# Reshaping a minibinder against an AraC-family regulator

The target is a bacterial transcriptional regulator of the AraC family, possibly a single domain of the full protein.

Target sequence: MIQLQRIYRNRDNESENSFEGSEIRSYEEYLAMAEIPRYEGVSARVIDALKQRVGRDDLSIDKIAEDIKLSKRTLQRRLQQQQANFAQLRDILRFHYAIKYLIDEHMSVDTVSKALDFSDRTSFTNAFKRWTGLSPSVFRKLFRDYA

Starting binder, 84 residues: EDEEDEEESEEKKFIAYFILLLIIVLYWALKELDKKASKGDKEAQELRAALKARLRYNIKKFLKINPKENKKAFKIAAAIIAKI

The two are predicted to dock like this:
């Protein structure tokens, strides 16, 4: 506590108004502000398994349960005991990587949909609209150069 | 006595983090729109209003959840609401 409070009360660095004058100009600045929190127990195991699969493999609850050597029912029960939900954990990861893929890696909407294991582009588009209020195409255009 | 069992459930932590991501991303999108939109672009004006409304909604929701342990996230949300 004392060490954290010393860091926190340092007024000579940019901590007090560091965000006030800044613009988010890159994916790296976004990452600095949006670090995935540390999870515990089965939730951490689920997040780690999802990270290993995203971009390359199936993100279904069945596959994640298999990776961490639990039945689907046991996985859901243990997540519930942590007051967590598989769909919530997967949506956090999907959203985080959607931003990375659309902006930092310049991937097409179709490619991002597949990389995030959506059944089709429409399913991804609907999810992204639910999250942000924007279609992935409109969102991507905001960050794309005219080259 | 604060919260008896646990300071914060994993569900509340997930919801708060997800909303924080939305706040940061929507603010970033708003700034990019401001850089790229021409002054008379009515589509951009409508999109800007929609982004601001959604941003205000999510900031209000985040502050209502009150993630006391995540002081950095609270500062980010407070700074953004002051700028919009």
């Amino acid at each position: 506590m004392i060490q954290l409070q010393r860091i926190y009360r340092n007024r000579d660095n940019e901590s007090e108004n560091s965000f006030e004058g800044s613009e988010i100009r890159s994916y790296e600045e976004y990452l600095a502000m949006a670090e995935i929190p540390r999870y515990e127990g089965v939730s951490a195991r689920v997040i780690d398994a999802l990270k290993q699969r995203v971009g390359r493999d199936d993100l279904s609850i069945d596959k994640i349960a298999e990776d961490i050597k639990l039945s689907k029912r046991t996985l859901q029960r243990r997540l519930q005991q942590q007051q967590a939900n598989f769909a919530q954990l997967r949506d956090i990861l999907r959203f985080h990587y959607a931003i990375k893929y659309l902006i930092d890696e310049h991937m097409s909407v179709d490619t991002v949909s597949k990389a995030l294991d959506f059944s089709d582009r429409t399913s991804f588009t609907n999810a992204f609209k639910r999250w942000t209020g924007l279609s992935p195409s409109v969102f991507r255009k905001l960050f794309r150069d005219y080259a | 006595e604060d919260e008896e069992d646990e300071e914060e459930s994993e569900e509340k932590k997930f919801i708060a983090y997800f909303i924080l991501l939305l706040i940061i991303v929507l603010y970033w999108a708003l700034k990019e729109l401001d850089k790229k939109a021409s002054k008379g672009d009515k589509e951009a004006q409508e999109l800007r209003a929609a982004l601001k409304a959604r941003l205000r909604y999510n900031i209000k929701k985040f502050l209502k959840i009150n993630p006391k342990e995540n002081k950095k996230a609270f500062k980010i949300a407070a700074a953004i609401i002051a700028k919009i």

The site is a largely helical surface lined by target Tyr30, Ile92, Phe95, Trp131, Phe139 and Phe143, with polar Gln82, Gln83 and Gln88 at one end. The binder's second helix lies along it, flanked by the third and fourth. Every structure and binding effect here is computed, not measured. Each round makes two swaps in the binder and compares the result with the best design so far.

## Round 1: phenylalanine 14 to leucine, lysine 83 to proline

Does this pair improve binding, or is it a liability?

Prediction: Neither; it's neutral, and the starting design stays. Although the pose shifts, Leu14 keeps the ring's contacts with target Tyr39, Ala84, Leu89 and Ile92, suggesting that an aromatic is not essential here. Pro83, in the fourth helix, gives up lysine's contact with target Glu20.

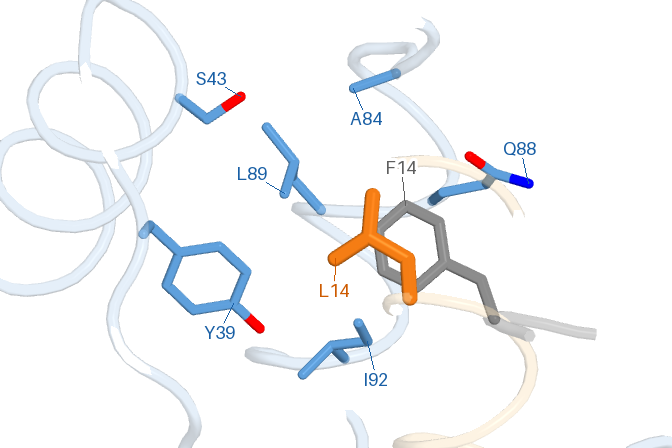
Phenylalanine 14 to leucine near target Tyr39, Leu89 and Ile92, with the old side chain gray, the new one orange and the target blue. Here and below, any dashes link polar atoms that lie close in one sampled model; the text goes by what most predictions agree on, which may be fewer bonds.

## Round 2: phenylalanine 14 to methionine, phenylalanine 18 to isoleucine

In which direction do these swaps push binding?

Prediction: Sharply downward. The pose shifts, and Met14 trades target Tyr39, Ala84 and Leu89 for Gln88, keeping Ile92. Ile18 retains target Phe95 but loses Ile92 and Trp131. Removing both rings probably leaves this hydrophobic stretch underfilled.

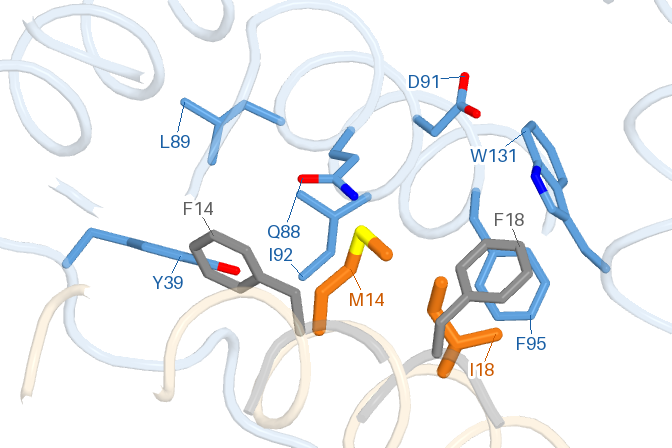
Phenylalanine 14 to methionine and phenylalanine 18 to isoleucine, near target Ile92, Phe95 and Trp131.

## Round 3: leucine 20 to valine, arginine 54 to phenylalanine

My colleague thinks this variant binds more poorly than the best design so far. Is that true?

Prediction: Yes, far more poorly, with no reliable bound arrangement. Leu20 had no lasting target contact. Arg54, in the third helix, lay against target Thr132 and Gly133 and hydrogen-bonded to the Thr132 backbone. A phenyl ring cannot donate that bond, which may contribute.

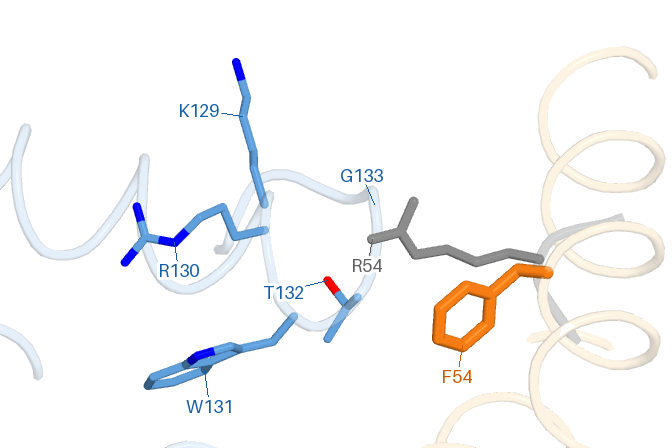
Arginine 54 to phenylalanine, laid onto the earlier pose near target Thr132 and Gly133.

## Round 4: leucine 26 to alanine, arginine 54 to lysine

Are these swaps a help or a liability?

Prediction: A serious liability; the binder finds no dependable placement. Both original residues touched target Thr132. Alanine removes hydrophobic bulk, while lysine keeps the charge but lacks arginine's broad hydrogen-bonding tip. Either change could be responsible.

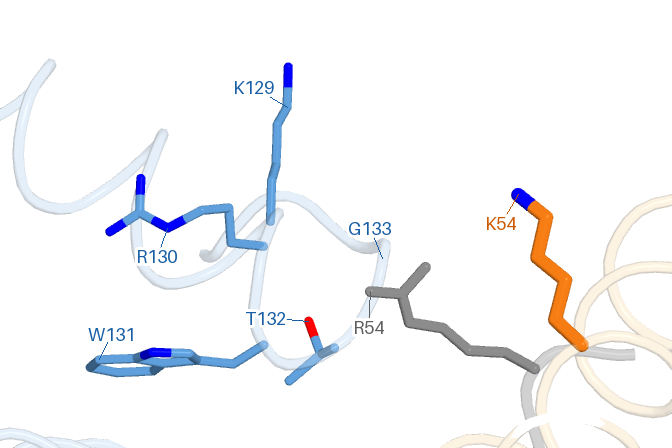
Arginine 54 to lysine, laid onto the earlier pose near target Arg130 and Thr132.

## Round 5: leucine 21 to tryptophan, lysine 83 to arginine

Which way does this pair move binding?

Prediction: Nowhere; it stays about level, and the pair is not kept. Trp21 leaves target Tyr30, keeps Ala34 and Phe95, adds Ile36, Pro37, Ile92 and His96, and hydrogen-bonds to the Ala34 backbone. Arg83 moves from target Glu20 to Phe19. Binder Tyr17 loses target Ile92, so the larger ring may partly just replace a neighbor's packing.

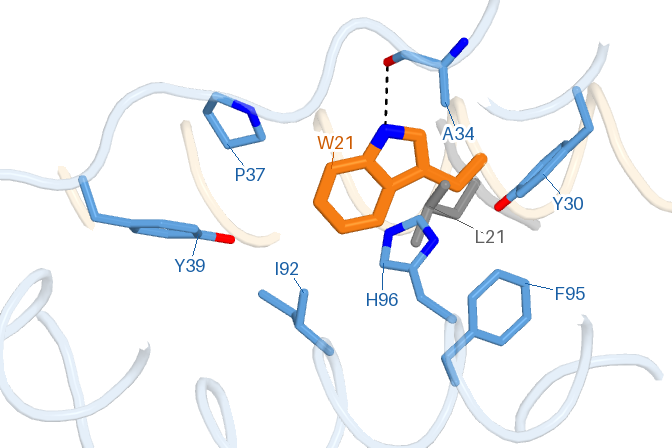
Leucine 21 to tryptophan near target Ala34, Phe95 and His96.

## Round 6: arginine 54 to threonine, lysine 61 to glutamine

Would you agree with my colleague that these swaps weaken binding?

Prediction: Yes, greatly, and no trustworthy complex emerges. Lys61 had no persistent target contact. Threonine is probably too short to reach the target backbone as Arg54 did, though its effect is not isolated.

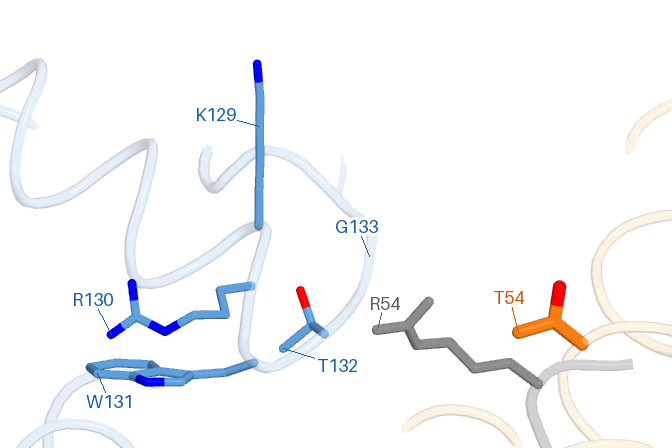
Arginine 54 to threonine near target Thr132 and Gly133.

## Round 7: lysine 13 to arginine, leucine 26 to methionine

Does this pair improve binding or hinder it?

Prediction: It hinders binding. Arg13 grazes target Pro37, where lysine had no regular partner, and Met26 still touches target Thr132. Elsewhere, a salt bridge to target Glu35 forms, while contacts with target Tyr27 and the Arg144 backbone disappear. These changes do not clearly explain the decline.

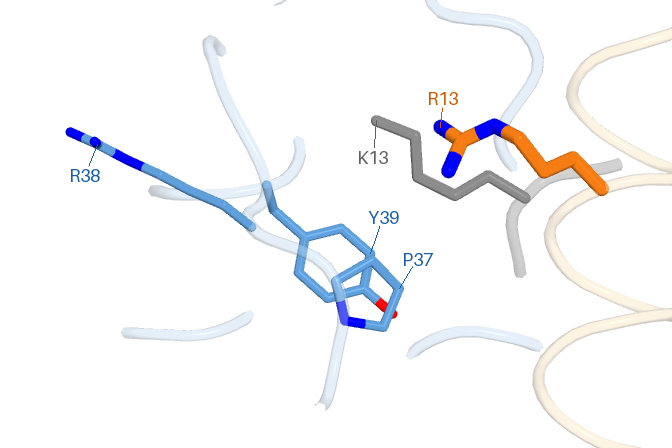
Lysine 13 to arginine near target Pro37, Arg38 and Tyr39.

## Round 8: leucine 21 to phenylalanine, leucine 22 to phenylalanine

In which direction do these swaps send binding?

Prediction: Steeply downward, without a credible bound pose. Both leucines met target Phe95, with Leu21 also against Tyr30 and Ala34, and Leu22 against Trp131 and Thr132. Adjacent rigid rings may crowd the middle of the interface.

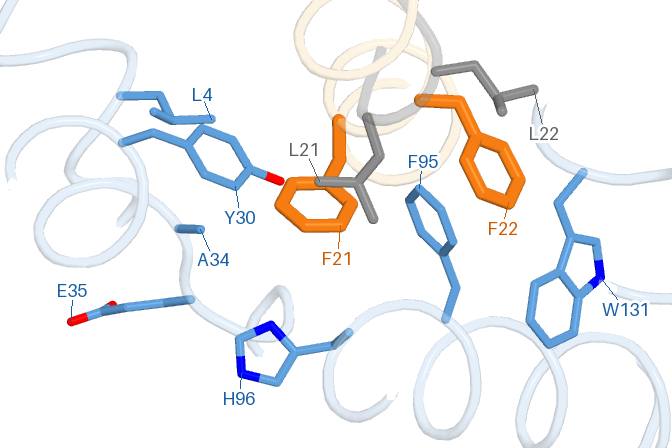
Leucines 21 and 22 to phenylalanine near target Tyr30, Phe95 and Trp131.

## Round 9: glutamate 32 to methionine, isoleucine 80 to valine

My colleague expects poorer binding from this variant. What is your opinion?

Prediction: No, binding is comparable, and the starting design remains. Met32 keeps target Leu142 and Phe143 and adds Tyr146, while Val80 still meets target Phe19. Binder Lys36 loses its hydrogen bonds to the target backbone, perhaps offsetting the extra hydrophobic contact.

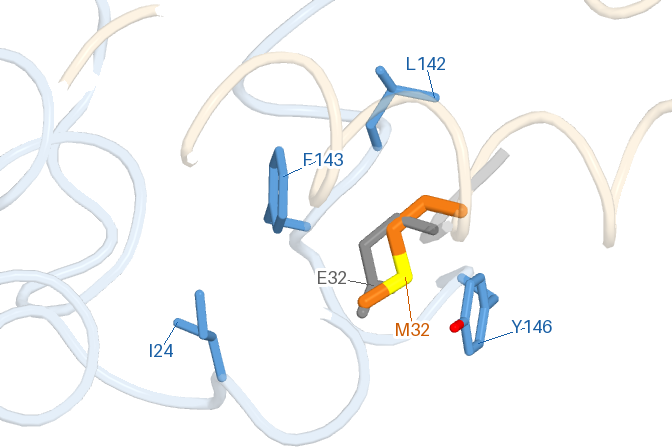
Glutamate 32 to methionine near target Leu142, Phe143 and Tyr146.

## Round 10: tyrosine 27 to aspartate, tryptophan 28 to leucine

Does this pair improve binding, or is it a liability?

Prediction: It improves binding, and both swaps carry forward. Binder position 27 exchanges packing against target Phe19 for a hydrogen bond to target Tyr30. Leu28 keeps target Ser26, Tyr27, Tyr30 and Phe143, giving up Ile103 and Ile24, including the bond to the latter's backbone. The pose shifts, so the smaller residues may let the helix settle more comfortably, with aspartate accepting a bond from the tyrosine hydroxyl.

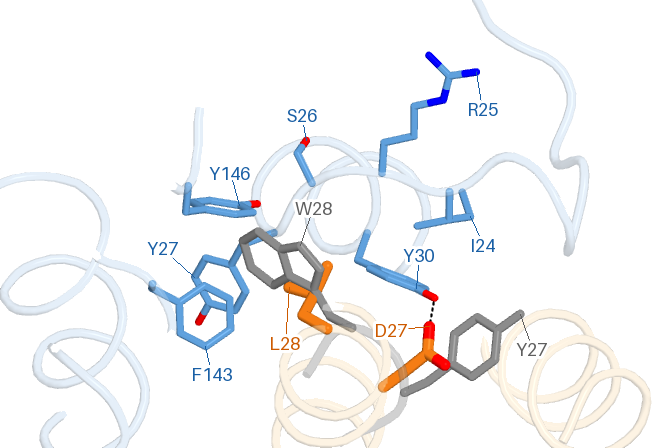
Tyrosine 27 to aspartate and tryptophan 28 to leucine, near target Tyr27, Tyr30 and Phe143.

## Round 11: serine 9 to threonine, isoleucine 24 to alanine

Where do these swaps push binding?

Prediction: Far downward. In the loop before the second helix, Thr9 loses serine's hydrogen bond and packing with target Gln83. Ala24 still meets target Tyr30, but offers less surface. The pose shifts and binder Leu28 leaves target Tyr27, suggesting a looser fit.

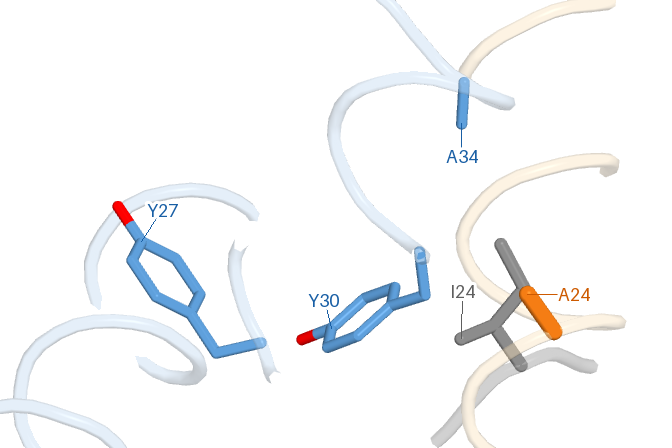
Isoleucine 24 to alanine near target Tyr27, Tyr30 and Ala34.

## Round 12: leucine 22 to methionine, leucine 26 to arginine

Is my colleague correct that this variant binds less well?

Prediction: Yes, much less well. Met22 keeps target Phe95 and Trp131 but loses Thr132, and Arg26 finds no stable partner. As the pose shifts, binder Arg54 also loses target Thr132 and its bond, now to the Arg130 backbone. The leucines seem to support this whole patch.

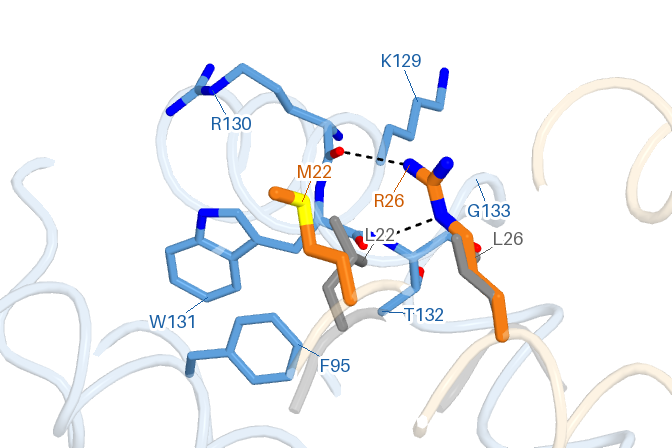
Leucine 22 to methionine and leucine 26 to arginine, near target Phe95, Trp131 and Thr132.

## Round 13: phenylalanine 14 to leucine, leucine 28 to tyrosine

Is this pair an asset or a liability?

Prediction: A major liability. In a shifted pose, Leu14 keeps target Ala84 but loses Tyr39, Ser43 and Leu89. Tyr28 keeps target Phe143 but loses Ser26, Tyr27 and Tyr30. Leu14 was tolerated in round 1, which casts suspicion on tyrosine, although the surrounding design has changed.

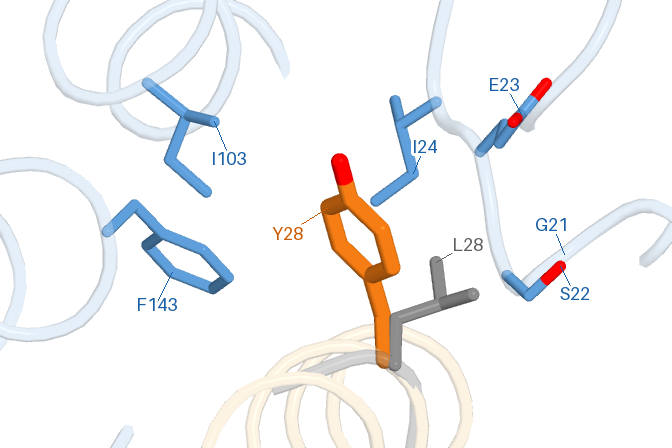
Leucine 28 to tyrosine near target Ile24, Ile103 and Phe143, with the old binder laid onto the new pose.

## Round 14: isoleucine 24 to tyrosine, alanine 29 to valine

In which direction does this pair take binding?

Prediction: Strongly downward. Tyr24 adds target Met33 and Ala34 to Tyr30, and Val29 adds target Phe139 to Phe143. Farther along, binder Phe14 loses target Tyr39 and Ala84, and binder Ser9 loses its bond to target Gln83. The added bulk may strain the fit at the helix's other end.

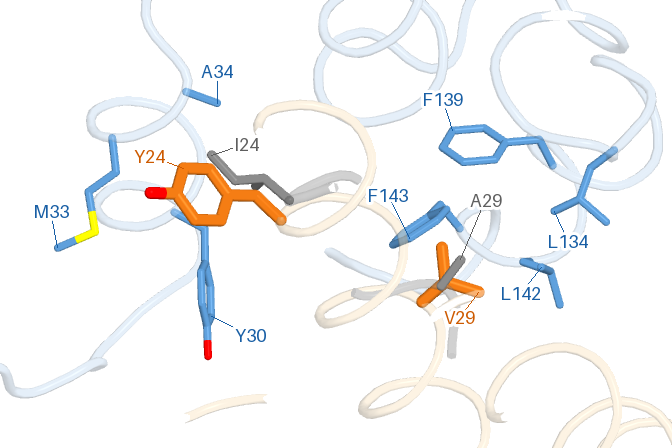
Isoleucine 24 to tyrosine and alanine 29 to valine, near target Tyr30, Phe139 and Phe143.

## Round 15: glutamate 10 to isoleucine, leucine 51 to phenylalanine

My colleague suspects these swaps reduce binding. Do they?

Prediction: Yes, considerably. Ile10 still touches target Gln82, and Phe51 still touches target Leu134. Binder Leu47 loses Leu134, and the bond from binder Arg54 moves from the target's Arg130 backbone to Thr132. Isoleucine may suit its polar surroundings poorly, but the contacts hardly explain so large a drop.

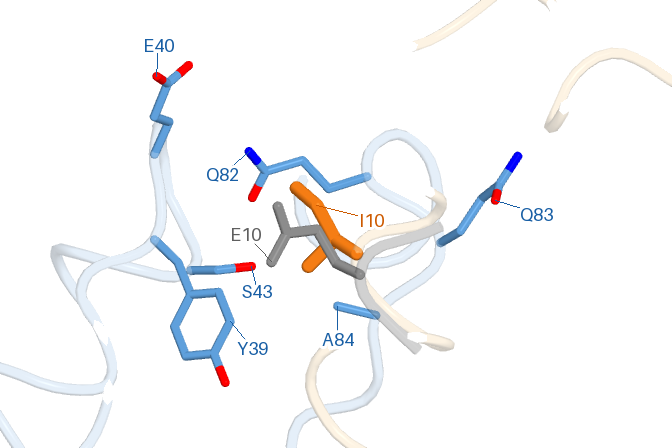
Glutamate 10 to isoleucine near target Ser43, Gln82 and Gln83.

## Round 16: leucine 21 to phenylalanine, arginine 54 to lysine

Do these swaps help binding or harm it?

Prediction: They harm it. Phe21 adds target Ala34, His96 and Ile99 to Phe95, but binder Val25 loses Phe95. Lys54 preserves arginine's contacts, including the bond to the target's Arg130 backbone. Lysine can therefore reach this spot in the model, and the cause of the decline is uncertain.

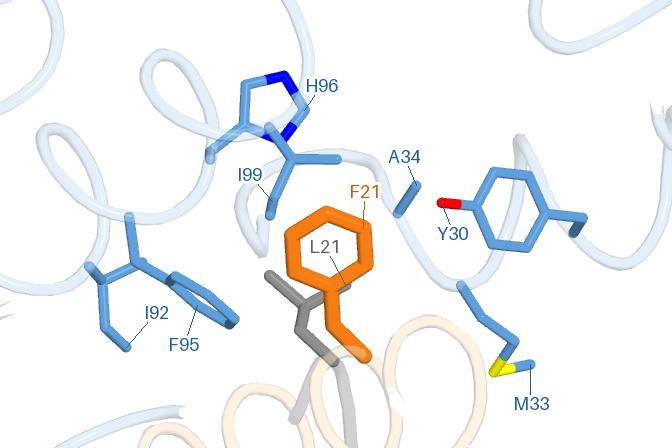
Leucine 21 to phenylalanine near target Phe95, His96 and Ile99.

## Round 17: glutamate 10 to asparagine, asparagine 70 to glutamate

Which way does this pair push binding?

Prediction: Downward. Asn10 replaces packing against target Gln82 with a hydrogen bond to its backbone. Glu70, in a binder loop, loses asparagine's faint contact with target Glu35. Repulsion between the like charges is one possible cause.

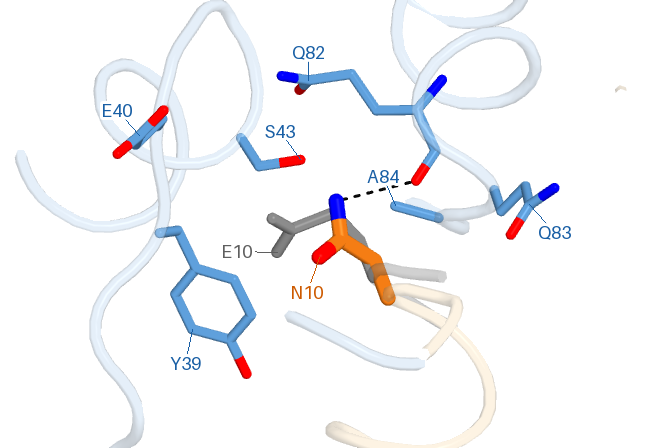
Glutamate 10 to asparagine near target Ser43, Gln82 and Gln83.

## Round 18: phenylalanine 14 to asparagine, leucine 21 to methionine

Is it true, as my colleague thinks, that this variant binds more poorly?

Prediction: No, it binds more strongly, and both swaps are kept. Phe14 lay against target Tyr39, Ser43, Ala84 and Leu89; Asn14 hydrogen-bonds to target Tyr39 and Gln88 and touches Ile92. Binder Glu10 gains bonds to target Ser43 and Gln82, perhaps using space the ring vacates. Flexible Met21 adds target Ala34 to Phe95. Either swap, or both, may account for the gain.

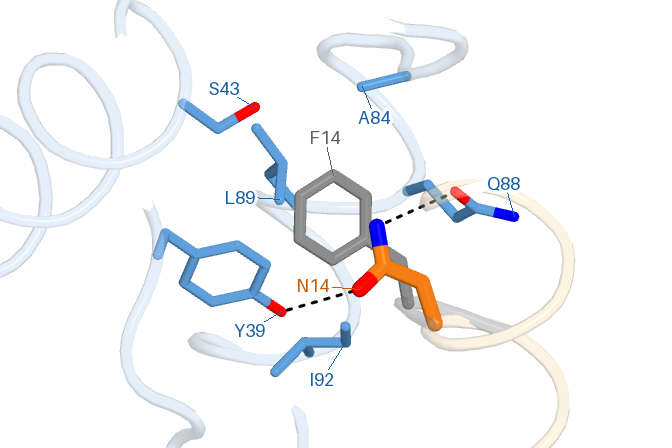
Phenylalanine 14 to asparagine near target Tyr39, Gln88 and Ile92.

## The resulting design

The overall best combines rounds 10 and 18, carrying Asn14, Met21, Asp27 and Leu28. It is predicted to bind far better than the start, with a confidently modelled interface.

Final sequence: EDEEDEEESEEKKNIAYFILMLIIVLDLALKELDKKASKGDKEAQELRAALKARLRYNIKKFLKINPKENKKAFKIAAAIIAKI

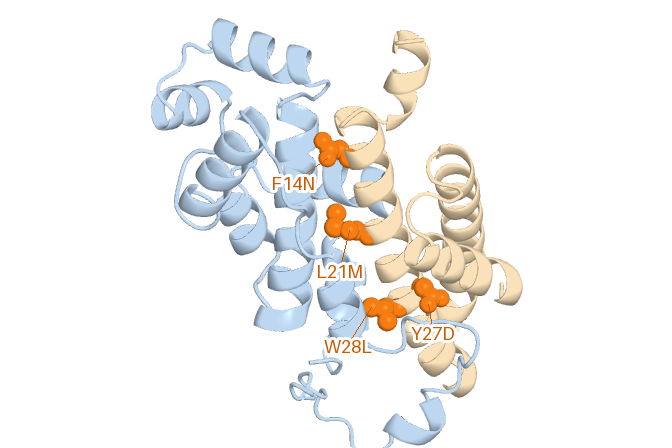
The final complex, with the target pale blue, the binder pale orange and side chains that differ from the start as orange spheres.

## What this target wants from a binder

The predictions favor a helix with a hydrophobic middle and a polar start, though paired swaps leave individual contributions uncertain. Binder Phe18, Met21, Leu22 and Val25 cover target Phe95 and its neighbors, while Ile24, Leu28 and Ala29 fit the stretch from target Tyr30 to Phe143. Binder Glu10, Glu11 and Asn14 supply hydrogen bonds around target Tyr39, Ser43, Gln82, Gln83 and Gln88, and Tyr17 bonds to the backbone of target Ala34 and Glu35. Asp27 accompanies an improvement, although its bond to target Tyr30 is not evident in the final model.

At target Thr132, the predictions favor keeping binder Leu22, Leu26 and Arg54, with arginine reaching the nearby backbone; every variant altering one of them fares worse. They also caution against shrinking binder Phe18 or Ile24, making position 10 hydrophobic, and adding bulk at 22, 24, 28 or 29. Larger rings at 21 touch more of the target without improving predicted binding, so fit appears to matter more than size.